Designing a minibinder for the SgrAlc control protein

A histidine set among leucines is the most distinctive residue of this site on the SgrAlc control protein from Pseudomonadota. The surface around it is mostly helical, with a few stretches of loop. The starting binder was an 83-residue helical miniprotein.

Target sequence, possibly one domain of the full protein: MGPTSNFGPVIRSLRQRQRWSQERLAELANLNRTYVGEIERGDVVPSLLTAHKLAVALQTPLSVLIARCEHRATACGSGKPAGN

Starting binder: MSLEELFERRFDRFFRENEEEIRRAVEKLGGGSYEDFKRRMRRLLRREIESEEDLEEIESLLAMISIEAFVRVMLYFIRQAEQ

The predicted pose of the binder on its target:
Amino acid sequence: MGPTSNFGPVIRSLRQRQRWSQERLAELANLNRTYVGEIERGDVVPSLLTAHKLAVALQTPLSVLIARCEHRATACGSGKPAGN
Amino acid sequence: MSLEELFERRFDRFFRENEEEIRRAVEKLGGGSYEDFKRRMRRLLRREIESEEDLEEIESLLAMISIEAFVRVMLYFIRQAEQ
């Protein structure tokens, strides 16, 4: 269980807060919709470039997403310091 | 020039221009030696970058975050790729 195994739930949580479908996130990230679903479910480990594209689409620096993956021992919290 | 030549020029320039900051970050984050980090990062990025567009994406990441944050991100993916 490495930090990358937690990437999917972090992405899904951020997408859901935006009220976006997986199709919308895929469109914004220039990724295949099926691939986004696989990443969110944890079926595949995203590459560096894929992870960055998702970060840009979600308007969240990749470093922040990685930090959240590293701190995720249970569920990803809402945890934004200044709100949204 | 070929994609490989462009990558190697940009890669070497990045390390040359930011050597001290990268060294501090690698030491701080437990990334091993600077030379090992450079080699592992080169290996990872050579696999990731298959076009000039891919290179531009990596450069956009670099522009968005600090050198320390970038080293943290790179160590994360290096470890995943080698695990």

Every structure and binding outcome described here came from a structure prediction model, and none was measured.

In the starting model, the binder's third helix lay along the target's Leu49, His52 and Val56, while its fourth helix reached Leu48, Leu62, Ile66 and the N-terminal Pro3 and Thr4. Each variant was built on the best design so far, and substitutions were always in the binder.

Variant 1 had phenylalanine in place of Glu48, isoleucine in place of Asp54 and tryptophan in place of Tyr76. The predicted effect on binding was strongly negative. Glu48 had hydrogen-bonded to the backbone of the target's Leu48 and Leu49, Asp54 had rested on Leu49, and Tyr76 had hydrogen-bonded to the backbone of Pro3 and Thr4. Phenylalanine cannot make glutamate's hydrogen bonds, which may have mattered, but the model could not place this variant reliably and no one substitution could be blamed.

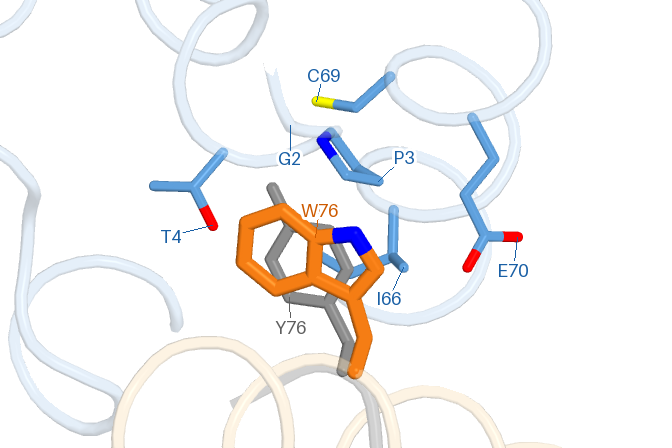
Tryptophan in place of Tyr76, overlaid on the earlier pose near Pro3, Thr4 and Ile66, with the old side chain gray, the new one orange and target residues blue. Here and below, any dashes link polar atoms that lie close in one sampled model; the description keeps to bonds found in a majority of the models.

Variant 2 had isoleucine in place of Val73, in the fourth helix. With it, predicted binding was weaker than for the starting design. Isoleucine touched the target's Leu62 and Ser63 just as valine had, but elsewhere the binder's Ser60 lost its hydrogen bond to His52, Ile65 left Ser63 and Tyr76 left Pro3. The extra carbon may have nudged this particular interface out of register.

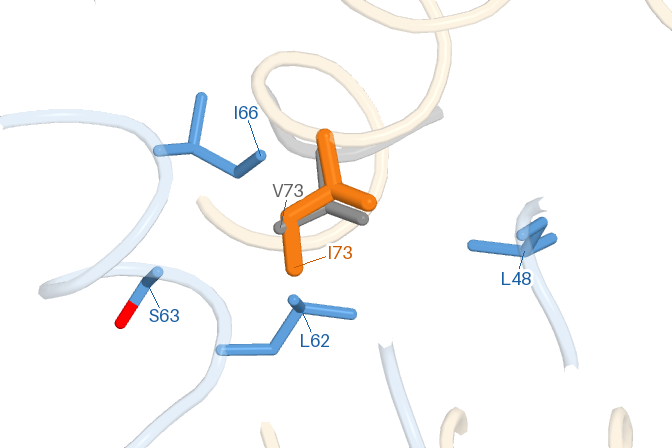
Isoleucine in place of Val73, beside the target's Leu48, Leu62, Ser63 and Ile66.

Variant 3 combined arginine in place of Leu61, glycine in place of Ala69, and glutamine in place of both Arg72 and Tyr76. Its predicted binding was judged far worse, and no dependable pose emerged. Leu61 had sat against the target's His52 and Leu62, and Tyr76 against Pro3, Thr4 and Ile66, while Ala69 and Arg72 had only grazed the surface. A charge in Leu61's partly greasy seat is a plausible culprit, though it was not tested alone.

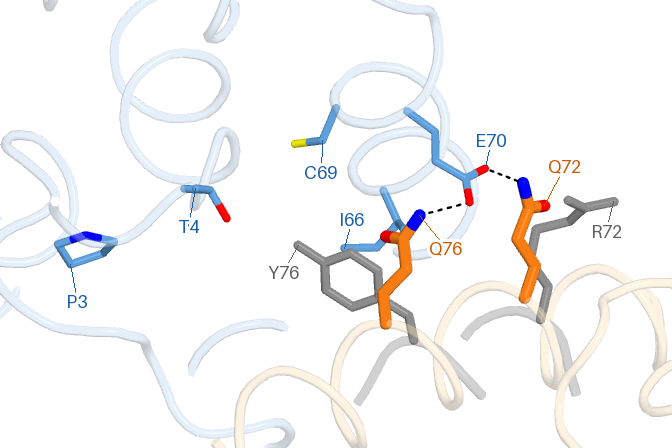
Glutamine in place of Tyr76 and Arg72, with the target's Pro3, Thr4, Ile66 and Glu70.

Variant 4 changed the third helix, with isoleucine in place of Asp54, aspartate in place of Glu57 and alanine in place of Met64. Together they appeared to compromise predicted binding severely. Ile54 touched the target's Leu49 and His52, and Asp57 hydrogen-bonded to His52, but Ala64 gave up methionine's contact with Val56. The whole pose shifted, costing the hydrogen bonds from the binder's Glu48 to the Leu48 backbone and from Ser60 to His52. The new contacts apparently did not make up for the old ones.

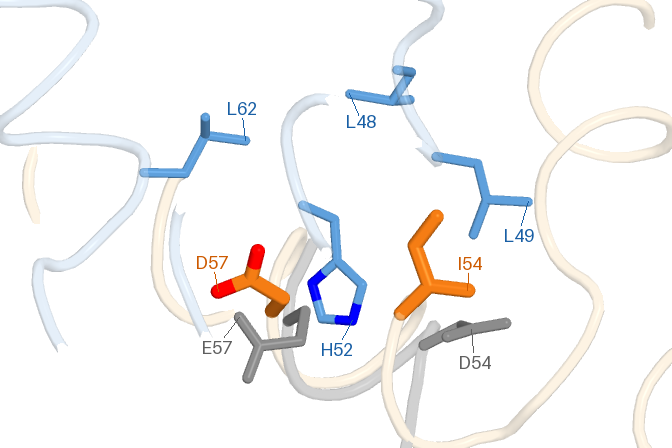
Aspartate in place of Glu57 and isoleucine in place of Asp54, near the target's Leu49 and His52, with the old binder overlaid on the new pose.

Variant 5 had glutamate in place of Ile65, in the loop between the third and fourth helices. Its predicted binding surpassed that of the starting design. Isoleucine had merely leaned on the target's Ser63. Glutamate kept that contact and added hydrogen bonds to the Ser63 side chain and the backbone of Leu62 and Ser63. These residues begin a target helix, where backbone NH groups lack partners, so the carboxylate probably acted as a cap. This became the best design so far.

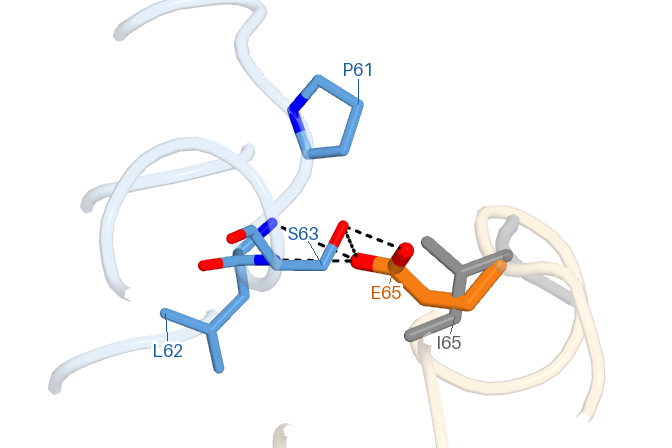
Glutamate in place of Ile65, next to the target's Pro61, Leu62 and Ser63.

Variant 6 had leucine in place of Ser60, asparagine in place of Met64, isoleucine in place of Val73 and aspartate in place of Tyr76. The net effect on predicted binding was neutral. Leu60 traded a hydrogen bond with the target's His52 for nonpolar contact, and Asn64 had no lasting partner. Ile73 reached Ile66, which Asp76 now only brushed, and the binder's Phe77 and Gln80 gained contact with Thr4. Gains and losses may have cancelled, and the set was not kept.

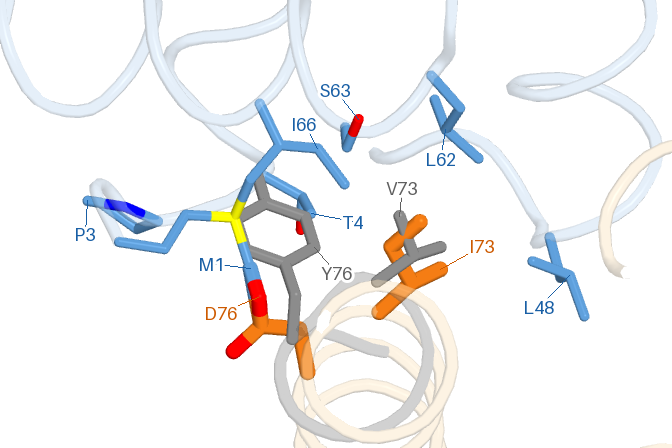
Isoleucine in place of Val73 and aspartate in place of Tyr76, with the target's Pro3, Thr4, Leu62, Ser63 and Ile66.

Variant 7 had phenylalanine in place of Tyr76. Predicted binding was about the same as for the best design so far. Since variant 5, the tyrosine had been resting only on the target's Ile66, whereas phenylalanine also reached Pro3 and Thr4. The hydroxyl seemed dispensable, but the wider contact brought no clear gain, and tyrosine stayed.

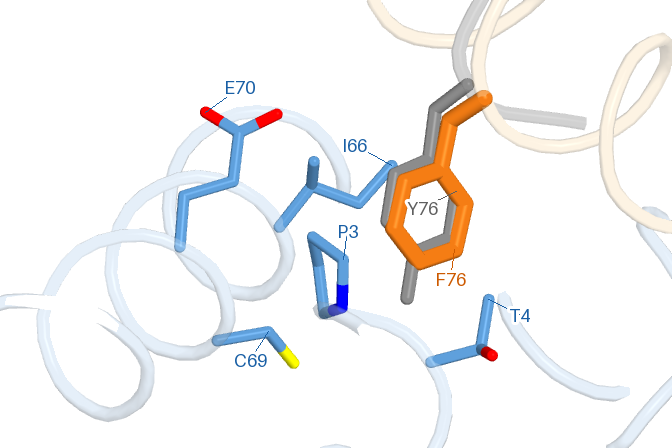
Phenylalanine in place of Tyr76, among the target's Pro3, Thr4 and Ile66.

Variant 8 had valine in place of Ile58, in the third helix. Its predicted binding was judged equivalent. The shorter side chain held on to the target's Leu49 but lost Leu48. The binder's Leu61 picked up Leu48, and Glu48 gained a hydrogen bond to Ser47, which may have compensated. The substitution was not carried forward.

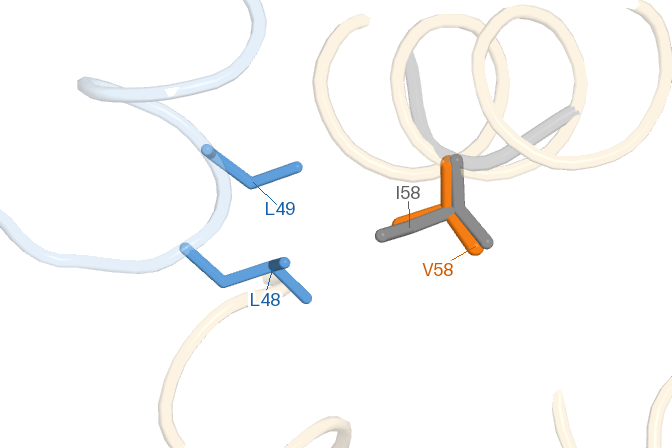
Valine in place of Ile58, beside the target's Leu48 and Leu49.

Variant 9 had threonine in place of Met64, which appeared neutral for predicted binding. By this stage methionine only skimmed the target's His52, Val56, Thr60 and Pro61, and threonine made no consistent contact. There was probably little to lose here, and methionine remained.

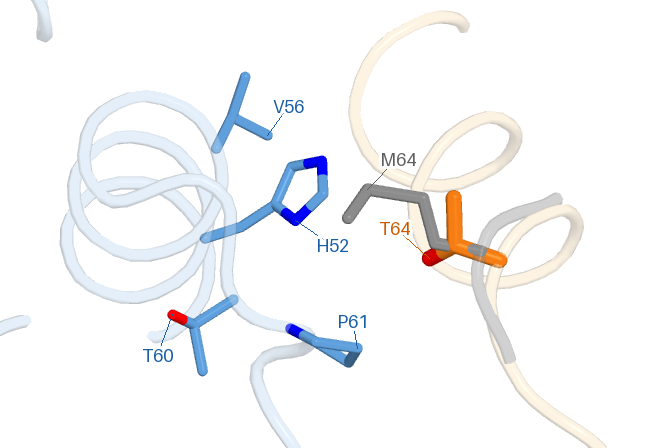
Threonine in place of Met64, near the target's His52, Val56, Thr60 and Pro61.

Variant 10 had arginine in place of Ser60, alanine in place of the binder's Leu62 and phenylalanine in place of Tyr76. Its predicted binding exceeded that of the best design so far. Arg60 dropped serine's hydrogen bond to the target's His52, but Glu57 formed one instead. Position 62 stayed off the interface, and Phe76 again spread over Pro3, Thr4 and Ile66. Phenylalanine alone had been neutral, so the contacts did not readily explain the gain. All three substitutions were carried forward.

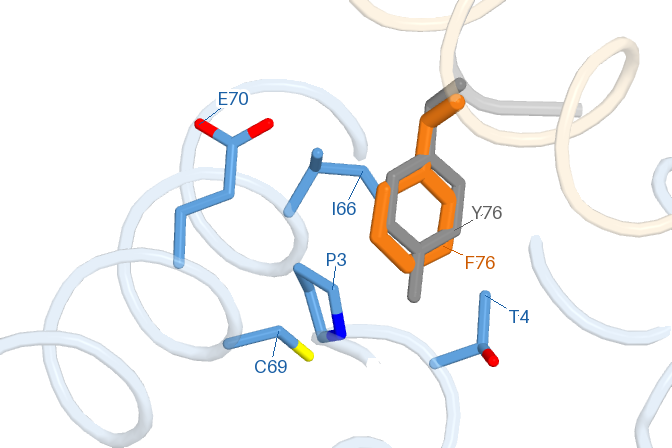
Phenylalanine in place of Tyr76, with the target's Pro3, Thr4, Ile66, Cys69 and Glu70.

Variant 11 had arginine in place of Glu17, serine in place of Asp36 and methionine in place of Glu57. The predicted effect on binding was neutral. The first two positions did not engage the target. Met57 gave up the hydrogen bond to His52 and instead lay across the target's Leu49, His52 and Lys53, apparently an even trade. None of the three was kept.

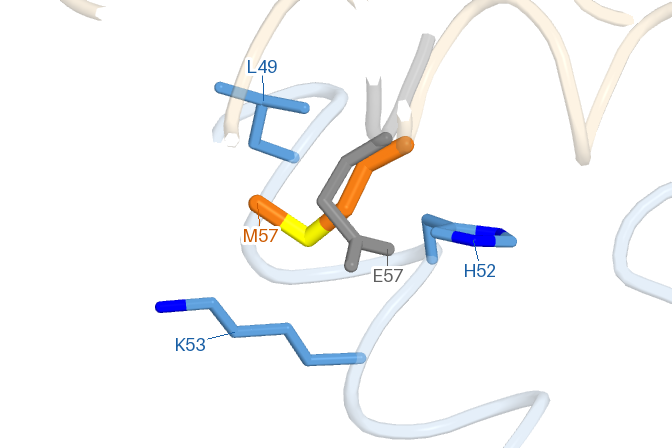
Methionine in place of Glu57, against the target's Leu49, His52 and Lys53.

Variant 12 had phenylalanine in place of Asp54, tyrosine in place of Leu61, and alanine in place of both Phe76 and Phe77. Predicted binding was much weaker, and the model found no trustworthy arrangement. Phe76 had covered the target's Pro3, Thr4 and Ile66, and Phe77 had nestled among Ser47, Leu48, Ala51 and Ile66. Removing both rings probably stripped away much of the hydrophobic contact, though the added bulk at 54 and 61 could also have contributed.

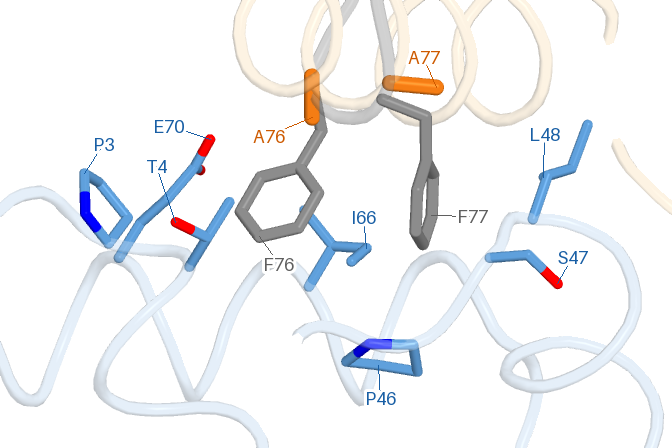
Alanine in place of Phe76 and Phe77, overlaid on the earlier pose near the target's Pro3, Thr4, Ser47, Leu48 and Ile66.

Variant 13 had methionine in place of Glu57, valine in place of Ile58, glycine in place of Ala69 and alanine in place of Gln80. Its predicted binding was judged better. Met57 again spanned the target's Leu49, His52 and Lys53, while Val58 only brushed Leu49 and Gly69 only brushed Ser63. Ala80 kept contact with Thr4 but gave up Val45 and a hydrogen bond to the Pro46 backbone. Meanwhile the binder's Arg72 settled on Ile66 and formed a salt bridge with Glu70, and Phe76 reached Phe7. Smaller side chains may have let the fourth helix sit closer, but no substitution could be credited individually. All four entered the best design so far.

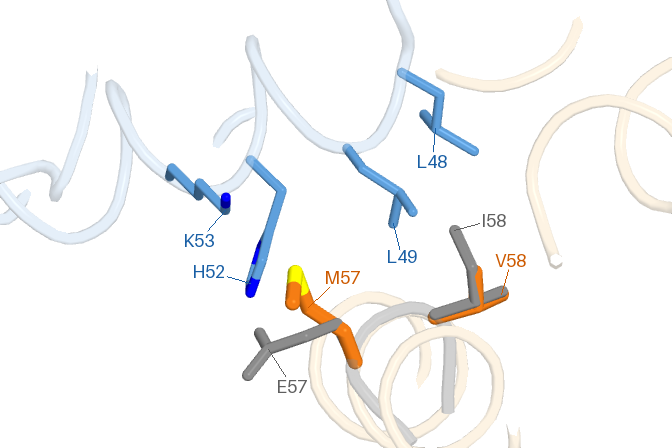
Methionine in place of Glu57 and valine in place of Ile58, with the target's Leu48, Leu49, His52 and Lys53.

Variant 14 had glutamate in place of Val73, which appeared to weaken predicted binding greatly. Glu73 kept valine's contacts with the target's Leu62 and Ser63, reached Ile66 and hydrogen-bonded to the Ser63 backbone. However, the binder's Glu65 lost its backbone hydrogen bonds to Leu62 and Ser63. The two carboxylates probably competed for the same helix end, with the newcomer also bringing charge into nonpolar surroundings. Valine stayed.

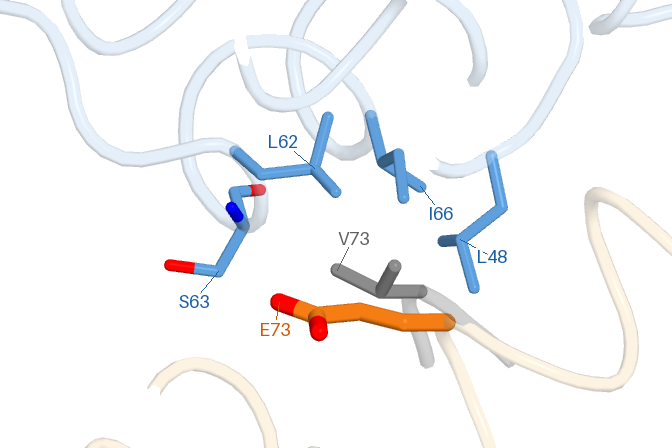
Glutamate in place of Val73, beside the target's Leu48, Leu62, Ser63 and Ile66.

Variant 15 had arginine in place of Lys38, in the second helix, with valine in place of Ile49 and arginine in place of Glu50 in the following loop. Its predicted binding resembled that of the best design so far. None of these positions held a steady contact with the target before or after, which likely explains the indifference. They were left as they had been.

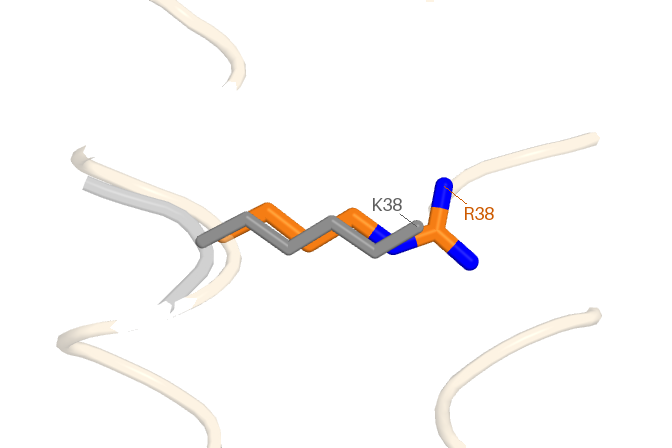
Arginine in place of Lys38, with no target residue near enough to show.

Variant 16 had phenylalanine in place of Leu61, aspartate in place of Met74 and leucine in place of Phe76. The predicted effect on binding was sharply negative. Phe61 left the target's Leu48 and Leu62 for Leu49, Lys53 and Val56, keeping only His52. Asp74 scarcely reached Leu48, where methionine had sat, and Leu76 kept Pro3 and Ile66 but lost Thr4, Phe7 and Cys69. The hydrophobic center seemed to have loosened in several places at once, and the set was dropped.

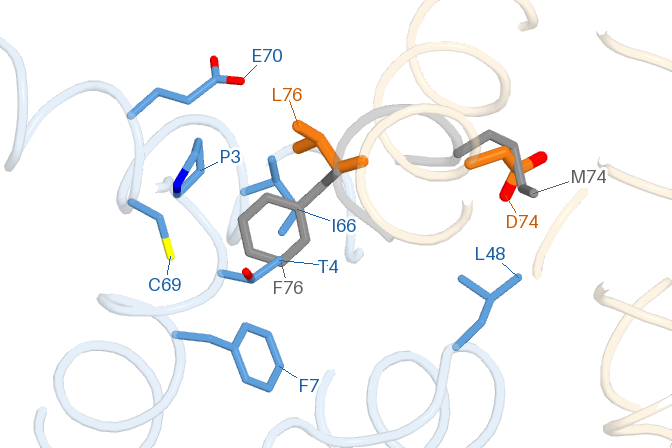
Leucine in place of Phe76 and aspartate in place of Met74, with the target's Pro3, Thr4, Phe7, Leu48 and Ile66.

The best design overall was variant 13, predicted to bind far better than the start and modelled with a confident interface. It carried Met57, Val58, Arg60, Ala62, Glu65, Gly69, Phe76 and Ala80.

Final binder: MSLEELFERRFDRFFRENEEEIRRAVEKLGGGSYEDFKRRMRRLLRREIESEEDLEMVERLAAMESIEGFVRVMLFFIRAAEQ

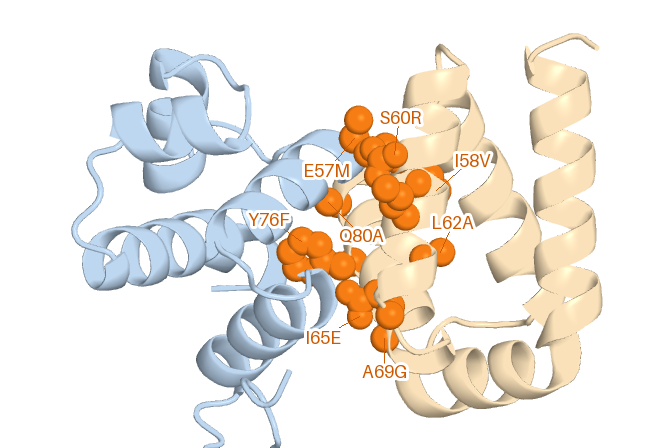
The final complex, with the target pale blue, the binder pale orange and side chains that differ from the start as orange spheres.

For this target, the predictions favor a hydrophobic center with polar anchors at its edges. The binder's Leu61, Val73, Met74 and Phe77 covered the patch formed by the target's Leu48, Leu62 and Ile66. Phenylalanine at 76 extended that cover toward Pro3, Thr4 and Phe7, although tyrosine had done as well and aspartate was tolerated in one combination. The best-supported anchor was glutamate at 65, bonding to the target backbone at Leu62 and Ser63. Glu48 bonded similarly at Leu48 and Leu49, and Arg72 paired with the target's Glu70. The target's His52 accepted either a hydrogen-bonding partner or a methionine lying across it, and binder positions 58 and 64 tolerated smaller side chains.

The predictions argue against a second carboxylate at 73, where even isoleucine was unfavorable on its own. They also suggest caution with charge or aromatic bulk at 61, hydrophobic replacements for Asp54, charge at 74 and removing the rings at 76 and 77 together, though each of these was tried only alongside other substitutions.